Designing a nanobody against a Weeksellaceae GIN domain protein

Our target is the putative auto-transporter adhesin head GIN domain-containing protein from Weeksellaceae.

Target sequence: MDLNSKSPVSNYLDRVEASNNTVTQNRKVSSFEGIDVSHAINVTVSDGNYNGEITVEAPDNIMDRIITEVKNGVLVVKMKGTVNLKNTSIKVNFPHKKLRSFSISGASNVTVIPTQKVEKLAVDLSGASNLKLDAVSNSISVDNSGASSMKISGNVQNLTISVSGASSFVGKDLKAANVTVDCSGASSTTVWAINSLVADSSGASSVRYLDESGLQTKVSTSGMSSVKRINK

Starting nanobody, numbered sequentially like the target: QLQLVESGGGLVQPGGSLRLSCEASGFSSIFASMGWYRQAPGKQRELVAYIDSFGDTNYADSVKGRFTISRDNAKNTVYLQMNSLRPEDTAIYYCAKLRAGINYGRPDYWGKGTPVTVSS

Computed backbone of the complex, before any changes:
Amino acid sequence: MDLNSKSPVSNYLDRVEASNNTVTQNRKVSSFEGIDVSHAINVTVSDGNYNGEITVEAPDNIMDRIITEVKNGVLVVKMKGTVNLKNTSIKVNFPHKKLRSFSISGASNVTVIPTQKVEKLAVDLSGASNLKLDAVSNSISVDNSGASSMKISGNVQNLTISVSGASSFVGKDLKAANVTVDCSGASSTTVWAINSLVADSSGASSVRYLDESGLQTKVSTSGMSSVKRINK
Amino acid sequence: QLQLVESGGGLVQPGGSLRLSCEASGFSSIFASMGWYRQAPGKQRELVAYIDSFGDTNYADSVKGRFTISRDNAKNTVYLQMNSLRPEDTAIYYCAKLRAGINYGRPDYWGKGTPVTVSS
């Protein structure tokens, strides 16, 4: 961290208020199989194969602060400096059907319209971020923390979930053969487990599960937590 | 509170071996991507190895074939087995919890480090 290049006095050097004039910019970026979105950026992944371009929509005076670059196969979407968006928003759009990793933080929202069919899917939400995703996968790994919220639908063989802080995972429409859940803090998790469920709930957290006949469960609770079966 | 505590560092002769341990608390490390980094004096911190949430491992070219990262789920602990140590492996070694990623995630949380010195 280079502390000598930045002053903590940012109210006249780094701060900017967003204009009311929204513009659109197309950017050429190389191929990627994951995204890393931070700050307060809204990403929509549309149907279609990635075609080498992304679309950024933002107030004209902050467009140059929006970074979109690929590092190690991951599209990094972030913002430089401090921006007061007021009533405006930053939007990024691109087609993609083969995203295998999602890292989402800050106050960012990601909606993935087409079903992602991948062998392994890794999802990490933190801050006050949100993700909606349909997936068909052999393995899904989820780390959901802060005050973040995630909804995943589809089918998976092996689902592994860590939910903490005041975050929420909603997987009642995600048909999962084998589920492992670690739920802590004041968080909540809903899952649909077919063959096996290993659930560990602590603090003031809640795990709710839908099941099928023959589900094998191993449940551990501590604190003021719960693990409860629910009906569809 | 999330916490990472490294141990197992020390002084070793060239060609020797050490096993570093990183005990995690406040989260289950089997659901996370975990990594080992090192920082030699006057150098930037660099990735040495990581194990992702699926159990797949990756190594820096400089340590391939000599270092092995592994995980013991029962102890919530990540290990770095370091064999055939060289003086250039001298550094403070840090355990880190990583964000998700295809190649490797970004470090989210760091341990306080454990020093390793390789000298005759």
């Amino acid at each position: 961290m280079d502390l000598n290049s930045k002053s903590p006095v940012s109210n006249y050097l780094d701060r900017v208020e967003a204009s009311n004039n929204t513009v659109t910019q197309n950017r050429k970026v190389s191929s990627f199989e994951g995204i890393d979105v931070s700050h307060a950026i809204n990403v929509t992944v549309s149907d279609g194969n990635y075609n080498g371009e992304i679309t950024v929509e933002a107030p004209d005076n902050i467009m140059d602060r929006i970074i979109t670059e690929v590092k190690n196969g991951v599209l990094v979407v972030k913002m430089k400096g401090t921006v007061n968006l007021k009533n405006t928003s930053i939007k990024v759009n691109f087609p993609h059907k083969k995203l295998r990793s999602f890292s989402i933080s800050g106050a960012s929202n990601v909606t993935v319209i087409p079903t992602q069919k991948v062998e392994k899917l890794a999802v990490d939400l933190s801050g006050a971020s949100n993700l909606k995703l349909d997936a068909v996968s052999n393995s899904i790994s989820v780390d959901n923390s802060g005050a973040s919220s995630m909804k995943i639908s589809g089918n998976v063989q092996n689902l592994t979930i860590s939910v903490s802080g005041a975050s929420s995972f909603v997987g009642k429409d995600l048909k999962a053969a084998n589920v492992t859940v670690d739920c802590s803090g004041a968080s909540s998790t809903t899952v649909w487990a077919i063959n096996s469920l290993v659930a560990d709930s602590s603090g003031a957290s809640s795990v709710r599960y839908l099941d099928e006949s023959g589900l094998q469960t191993k449940v551990s609770t501590s604190g003021m937590s719960s693990v409860k079966r629910i009906n569809k | 509170q999330l916490q990472l505590v490294e141990s197992g560092g020390g002084l070793v002769q060239p060609g020797g071996s050490l096993r570093l341990s990183c005990e995690a608390s406040g989260f289950s490390s089997i659901f996370a991507s975990m990594g080992w980094y090192r920082q030699a004096p006057g150098k930037q911190r660099e990735l040495v190895a990581y194990i992702d949430s699926f159990g797949d491992t990756n190594y820096a070219d400089s340590v391939k074939g000599r270092f092995t990262i592994s995980r013991d789920n029962a102890k919530n602990t990540v290990y770095l087995q370091m064999n055939s140590l060289r003086p250039e492996d001298t550094a403070i070694y840090y355990c880190a919890k990583l964000r998700a990623g295809i190649n490797y995630g970004r470090p989210d949380y760091w341990g306080k480090g454990t020093p390793v010195t390789v000298s005759s």

Every structure and binding effect we discuss is computed, not measured.

We begin with two binder replacements, F54->L in CDR2 and R99->F in CDR3. Predicted binding is worse than that of the running best, our starting design. One removes an aromatic ring and the other a positive charge, but neither design can be placed reliably on the target, so contacts offer no explanation.

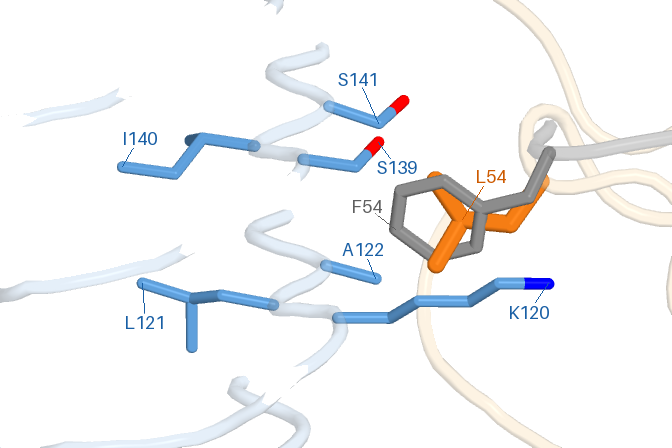
F54->L near target K120, A122 and S141, with the old side chain gray, the new one orange and target residues blue. Throughout, dashed lines are the polar contacts of just the one model drawn; a bond that most other predictions lack is treated as absent in the text.

Following G101->S in CDR3, modelled binding is enhanced. A credible pose emerges, in which the serine rests against target V74 and hydrogen bonds to target S103 through both backbone and side chain. Those bonds may help settle the loop. This candidate becomes the running best.

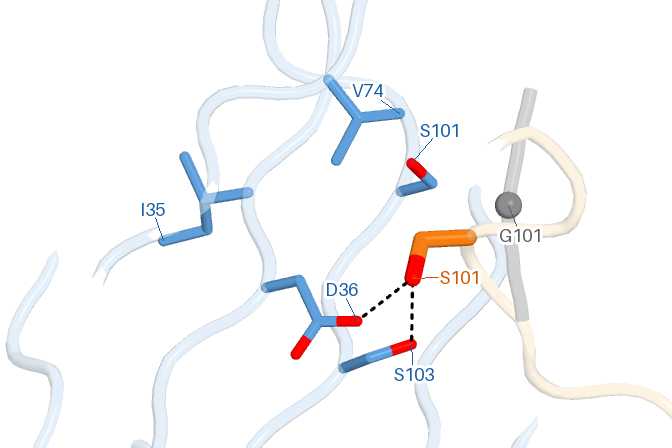
G101->S with target D36, V74 and S103.

Next, S28->N in CDR1 is predicted to destabilize the complex. The serine only grazes target D182, and with asparagine the pose becomes uncertain. So faint a contact hardly explains the loss. We keep serine.

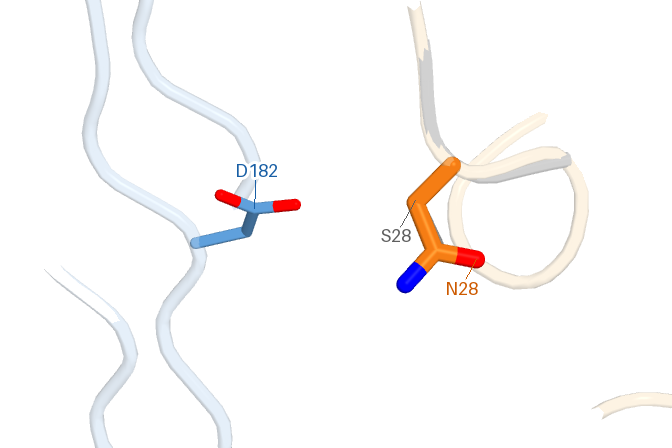
S28->N overlaid on the earlier pose, beside target D182.

With N103->R and Y104->L applied in CDR3, binding is expected to be reduced. Binder N103 had a backbone hydrogen bond to target N72, and Y104 lay against target D36, K71 and V76. The candidate has no dependable pose. Losing the broad ring may matter, but we cannot separate the replacements, and both are dropped.

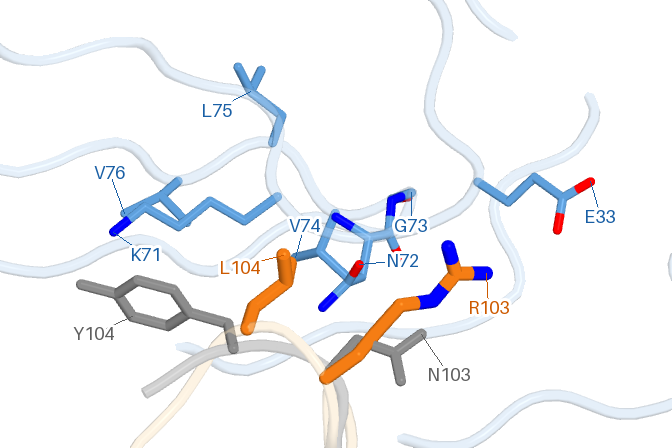
N103->R and Y104->L overlaid on the earlier pose, near target K71, N72 and V76.

After A100->P and S101->G in CDR3, computed binding is worse than that of the running best. Both original residues hydrogen bond to target S103, and the alanine sits against target A122, V123 and D124. Proline lacks a backbone NH and glycine has no hydroxyl, which may be why no clear pose remains. Neither is kept.

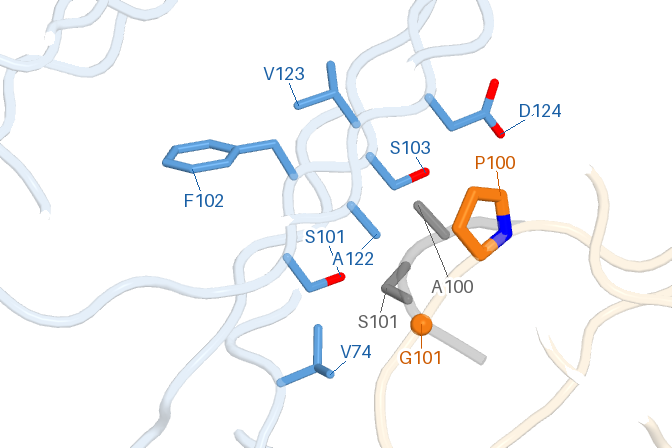
A100->P and S101->G with target V74, S103 and A122.

Following A32->R in CDR1 and I102->L in CDR3, predicted binding is enhanced. Neither old residue had a lasting contact. The long, positive arginine now forms a salt bridge with target D143 and a hydrogen bond to target S162, while the leucine brushes the target around G73 and V74. Binder F31 also gains a backbone hydrogen bond to target S141. Arginine looks the likelier contributor, though this pair cannot establish that. We carry both forward.

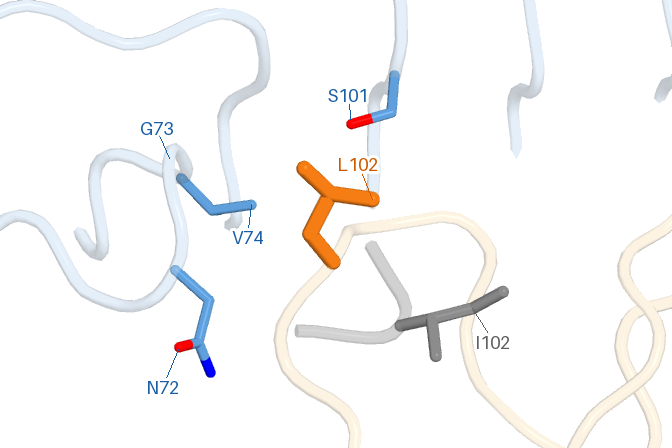
I102->L with target N72, G73, V74 and S101.

Now take A100->L in CDR3, which destabilizes the modelled complex. Alanine fits against target A122, V123 and D124, with backbone hydrogen bonds to target S103 and D124. Leucine loses those bonds and only skims the surface, and binder R99 loses its salt bridge to target D36. The extra bulk probably holds the loop off the strands, so alanine stays.

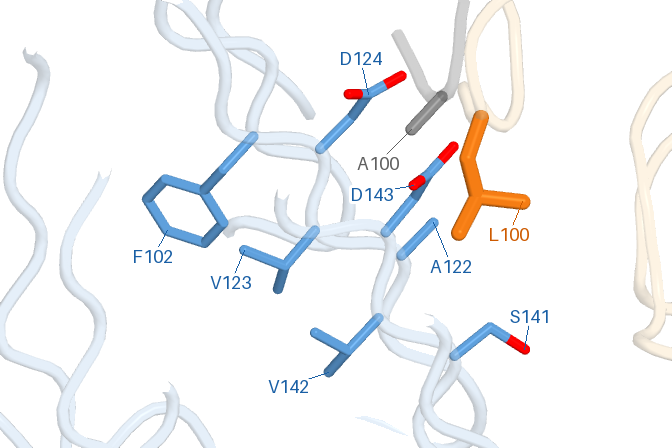
A100->L with target A122, V123 and D124.

With D56->E in CDR2 and N103->R in CDR3, binding is predicted to be reduced. Glutamate preserves the salt bridge to target K120, but arginine finds no steady partner where asparagine lightly met target D36 and V76. The pose shifts, costing binder F31 and A100 a backbone hydrogen bond each. Either longer side chain could be responsible, and we keep neither.

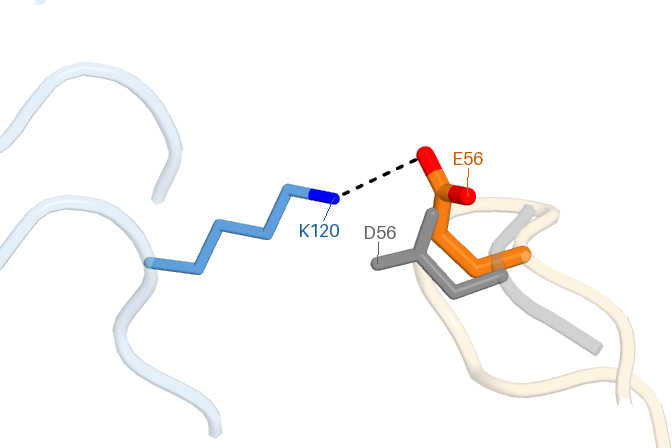
D56->E beside target K120.

After F54->L in CDR2 and R99->L in CDR3, predicted binding is far worse than that of the running best. The phenylalanine covered target K120, L121, A122, S139 and S141, and the arginine paired with target D36. With two leucines, the pose is unresolved. Leucine offers neither a flat ring nor a charge, and either loss could matter.

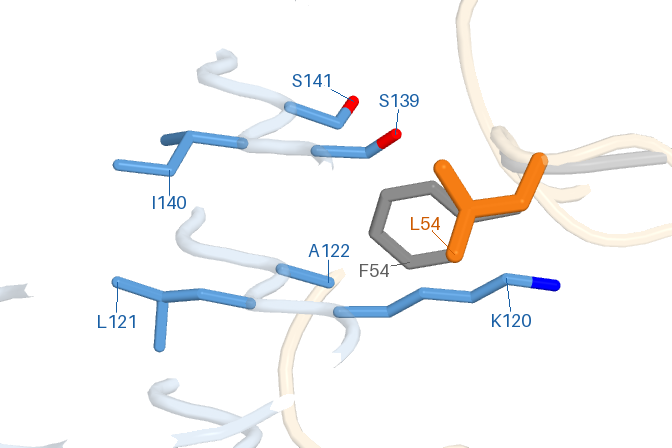
F54->L overlaid on the earlier pose, with target K120, A122 and S141.

Following F54->Y alone, computed binding is greatly reduced. The binder can no longer be placed with confidence, although we have added just a hydroxyl. The patch under the ring, between target A122 and S139, may lack room or a partner for that polar group. Phenylalanine stays.

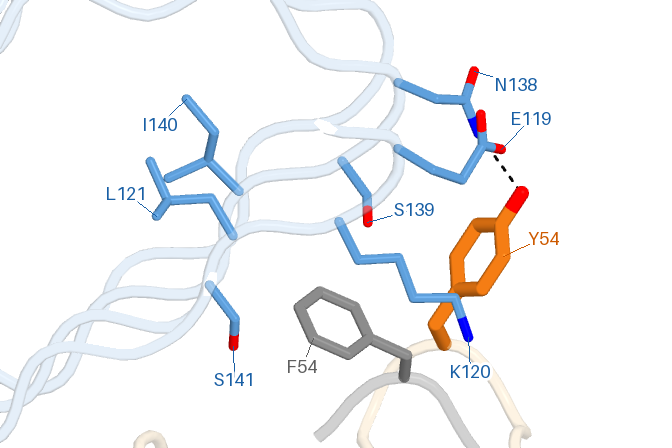
F54->Y with target K120, L121, S139 and S141.

Combining R99->Q and L102->F in CDR3 leaves the predicted stability of the complex about unchanged. Glutamine trades the salt bridge with target D36 for a hydrogen bond to target S103. Phenylalanine makes fuller contact than leucine, reaching target E33, G34 and R100, but binder F31 and A100 each lose a backbone hydrogen bond. Gains and losses may cancel, and the running best stands.

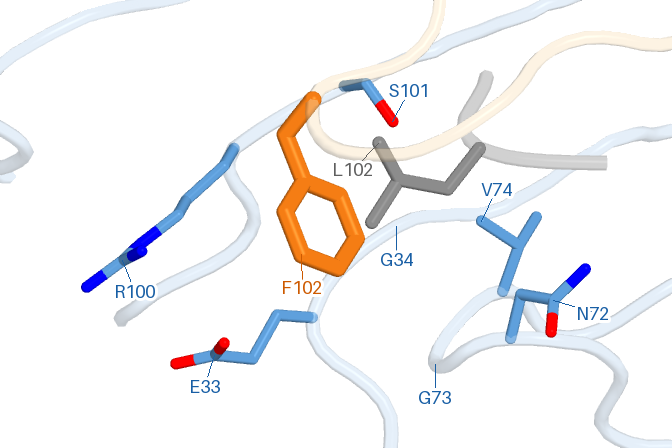
L102->F with the old binder overlaid on the new pose, near target E33, V74 and R100.

With D56->Y applied in CDR2, binding is expected to fall sharply. Aspartate formed a salt bridge with target K120, whereas the neutral tyrosine makes no lasting contact. Binder R99 also loses its bridge to target D36. This suggests that the negative charge helps anchor CDR2, and we retain it.

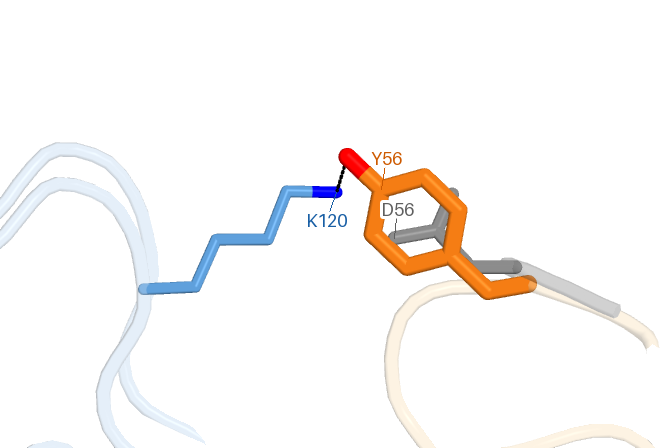
D56->Y beside target K120.

After S101->G and L102->I in CDR3, modelled binding is far better than that of the running best. Glycine gives up serine's hydrogen bonds to target D36 and S103 and makes a backbone bond to target S101. Isoleucine nestles against target E33, G73, V74 and R100, where leucine made only glancing contact. Binder R99 leaves target D36 and hydrogen bonds to target S103 and the backbone of target I104. Flexible glycine and beta-branched isoleucine may together let the loop seat better. Both are carried forward.

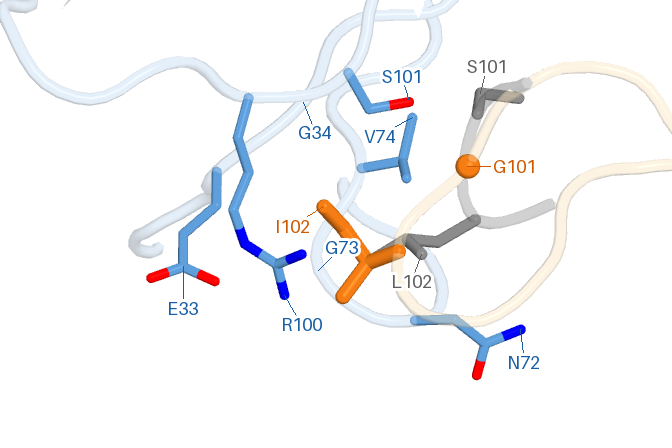
S101->G and L102->I with target E33, V74, R100 and S101.

Following R32->F in CDR1 and I102->L in CDR3, predicted binding is greatly reduced. Phenylalanine lies against target S162 and D182 but cannot replace the salt bridge to target D143. Leucine touches target R100 and S101 while losing E33, G73 and V74. The pose shifts, and binder K97 loses its bridge to target D124. Both replacements may contribute, and neither is kept.

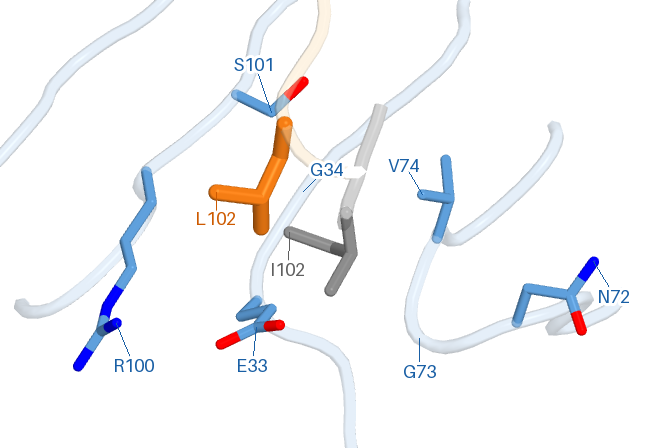
I102->L with target E33, G73, V74 and R100.

The best design overall is therefore the one with R32, G101 and I102: QLQLVESGGGLVQPGGSLRLSCEASGFSSIFRSMGWYRQAPGKQRELVAYIDSFGDTNYADSVKGRFTISRDNAKNTVYLQMNSLRPEDTAIYYCAKLRAGINYGRPDYWGKGTPVTVSS

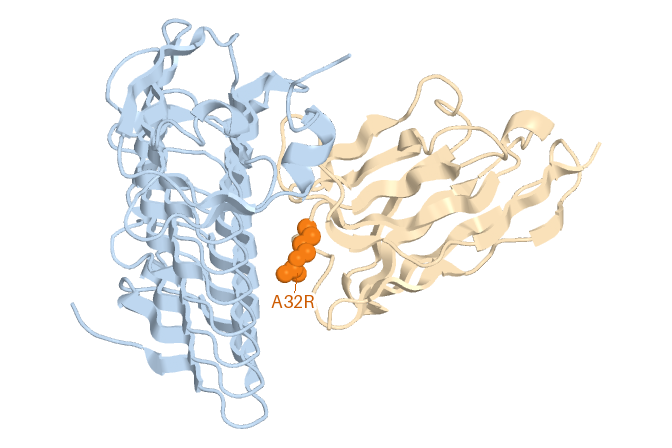
The final complex, with the target pale blue, the binder pale orange and the A32->R side chain as orange spheres.

Notice that positions 101 and 102 have returned to their starting residues. Only A32->R remains, so it earns the credit for the large predicted gain over the start. Serine at binder position 101 helped before that arginine arrived, which suggests that a replacement's value depends on its surroundings.

So what does this target want? In an interface modelled with moderate confidence, the predictions favor positive side chains facing its acidic strand residues: binder R32 at target D143, accompanied by K97 and R99 at target D124 and R106 at target D36. In CDR2 they favor phenylalanine at 54, lying across the strands, and aspartate at 56, paired with target K120. In CDR3 they favor a small alanine at 100 and, with R32 present, glycine at 101 alongside isoleucine at 102. They argue against adding bulk at 100, putting a hydroxyl on the ring at 54, or trading the charges at 32 and 56 for aromatic rings.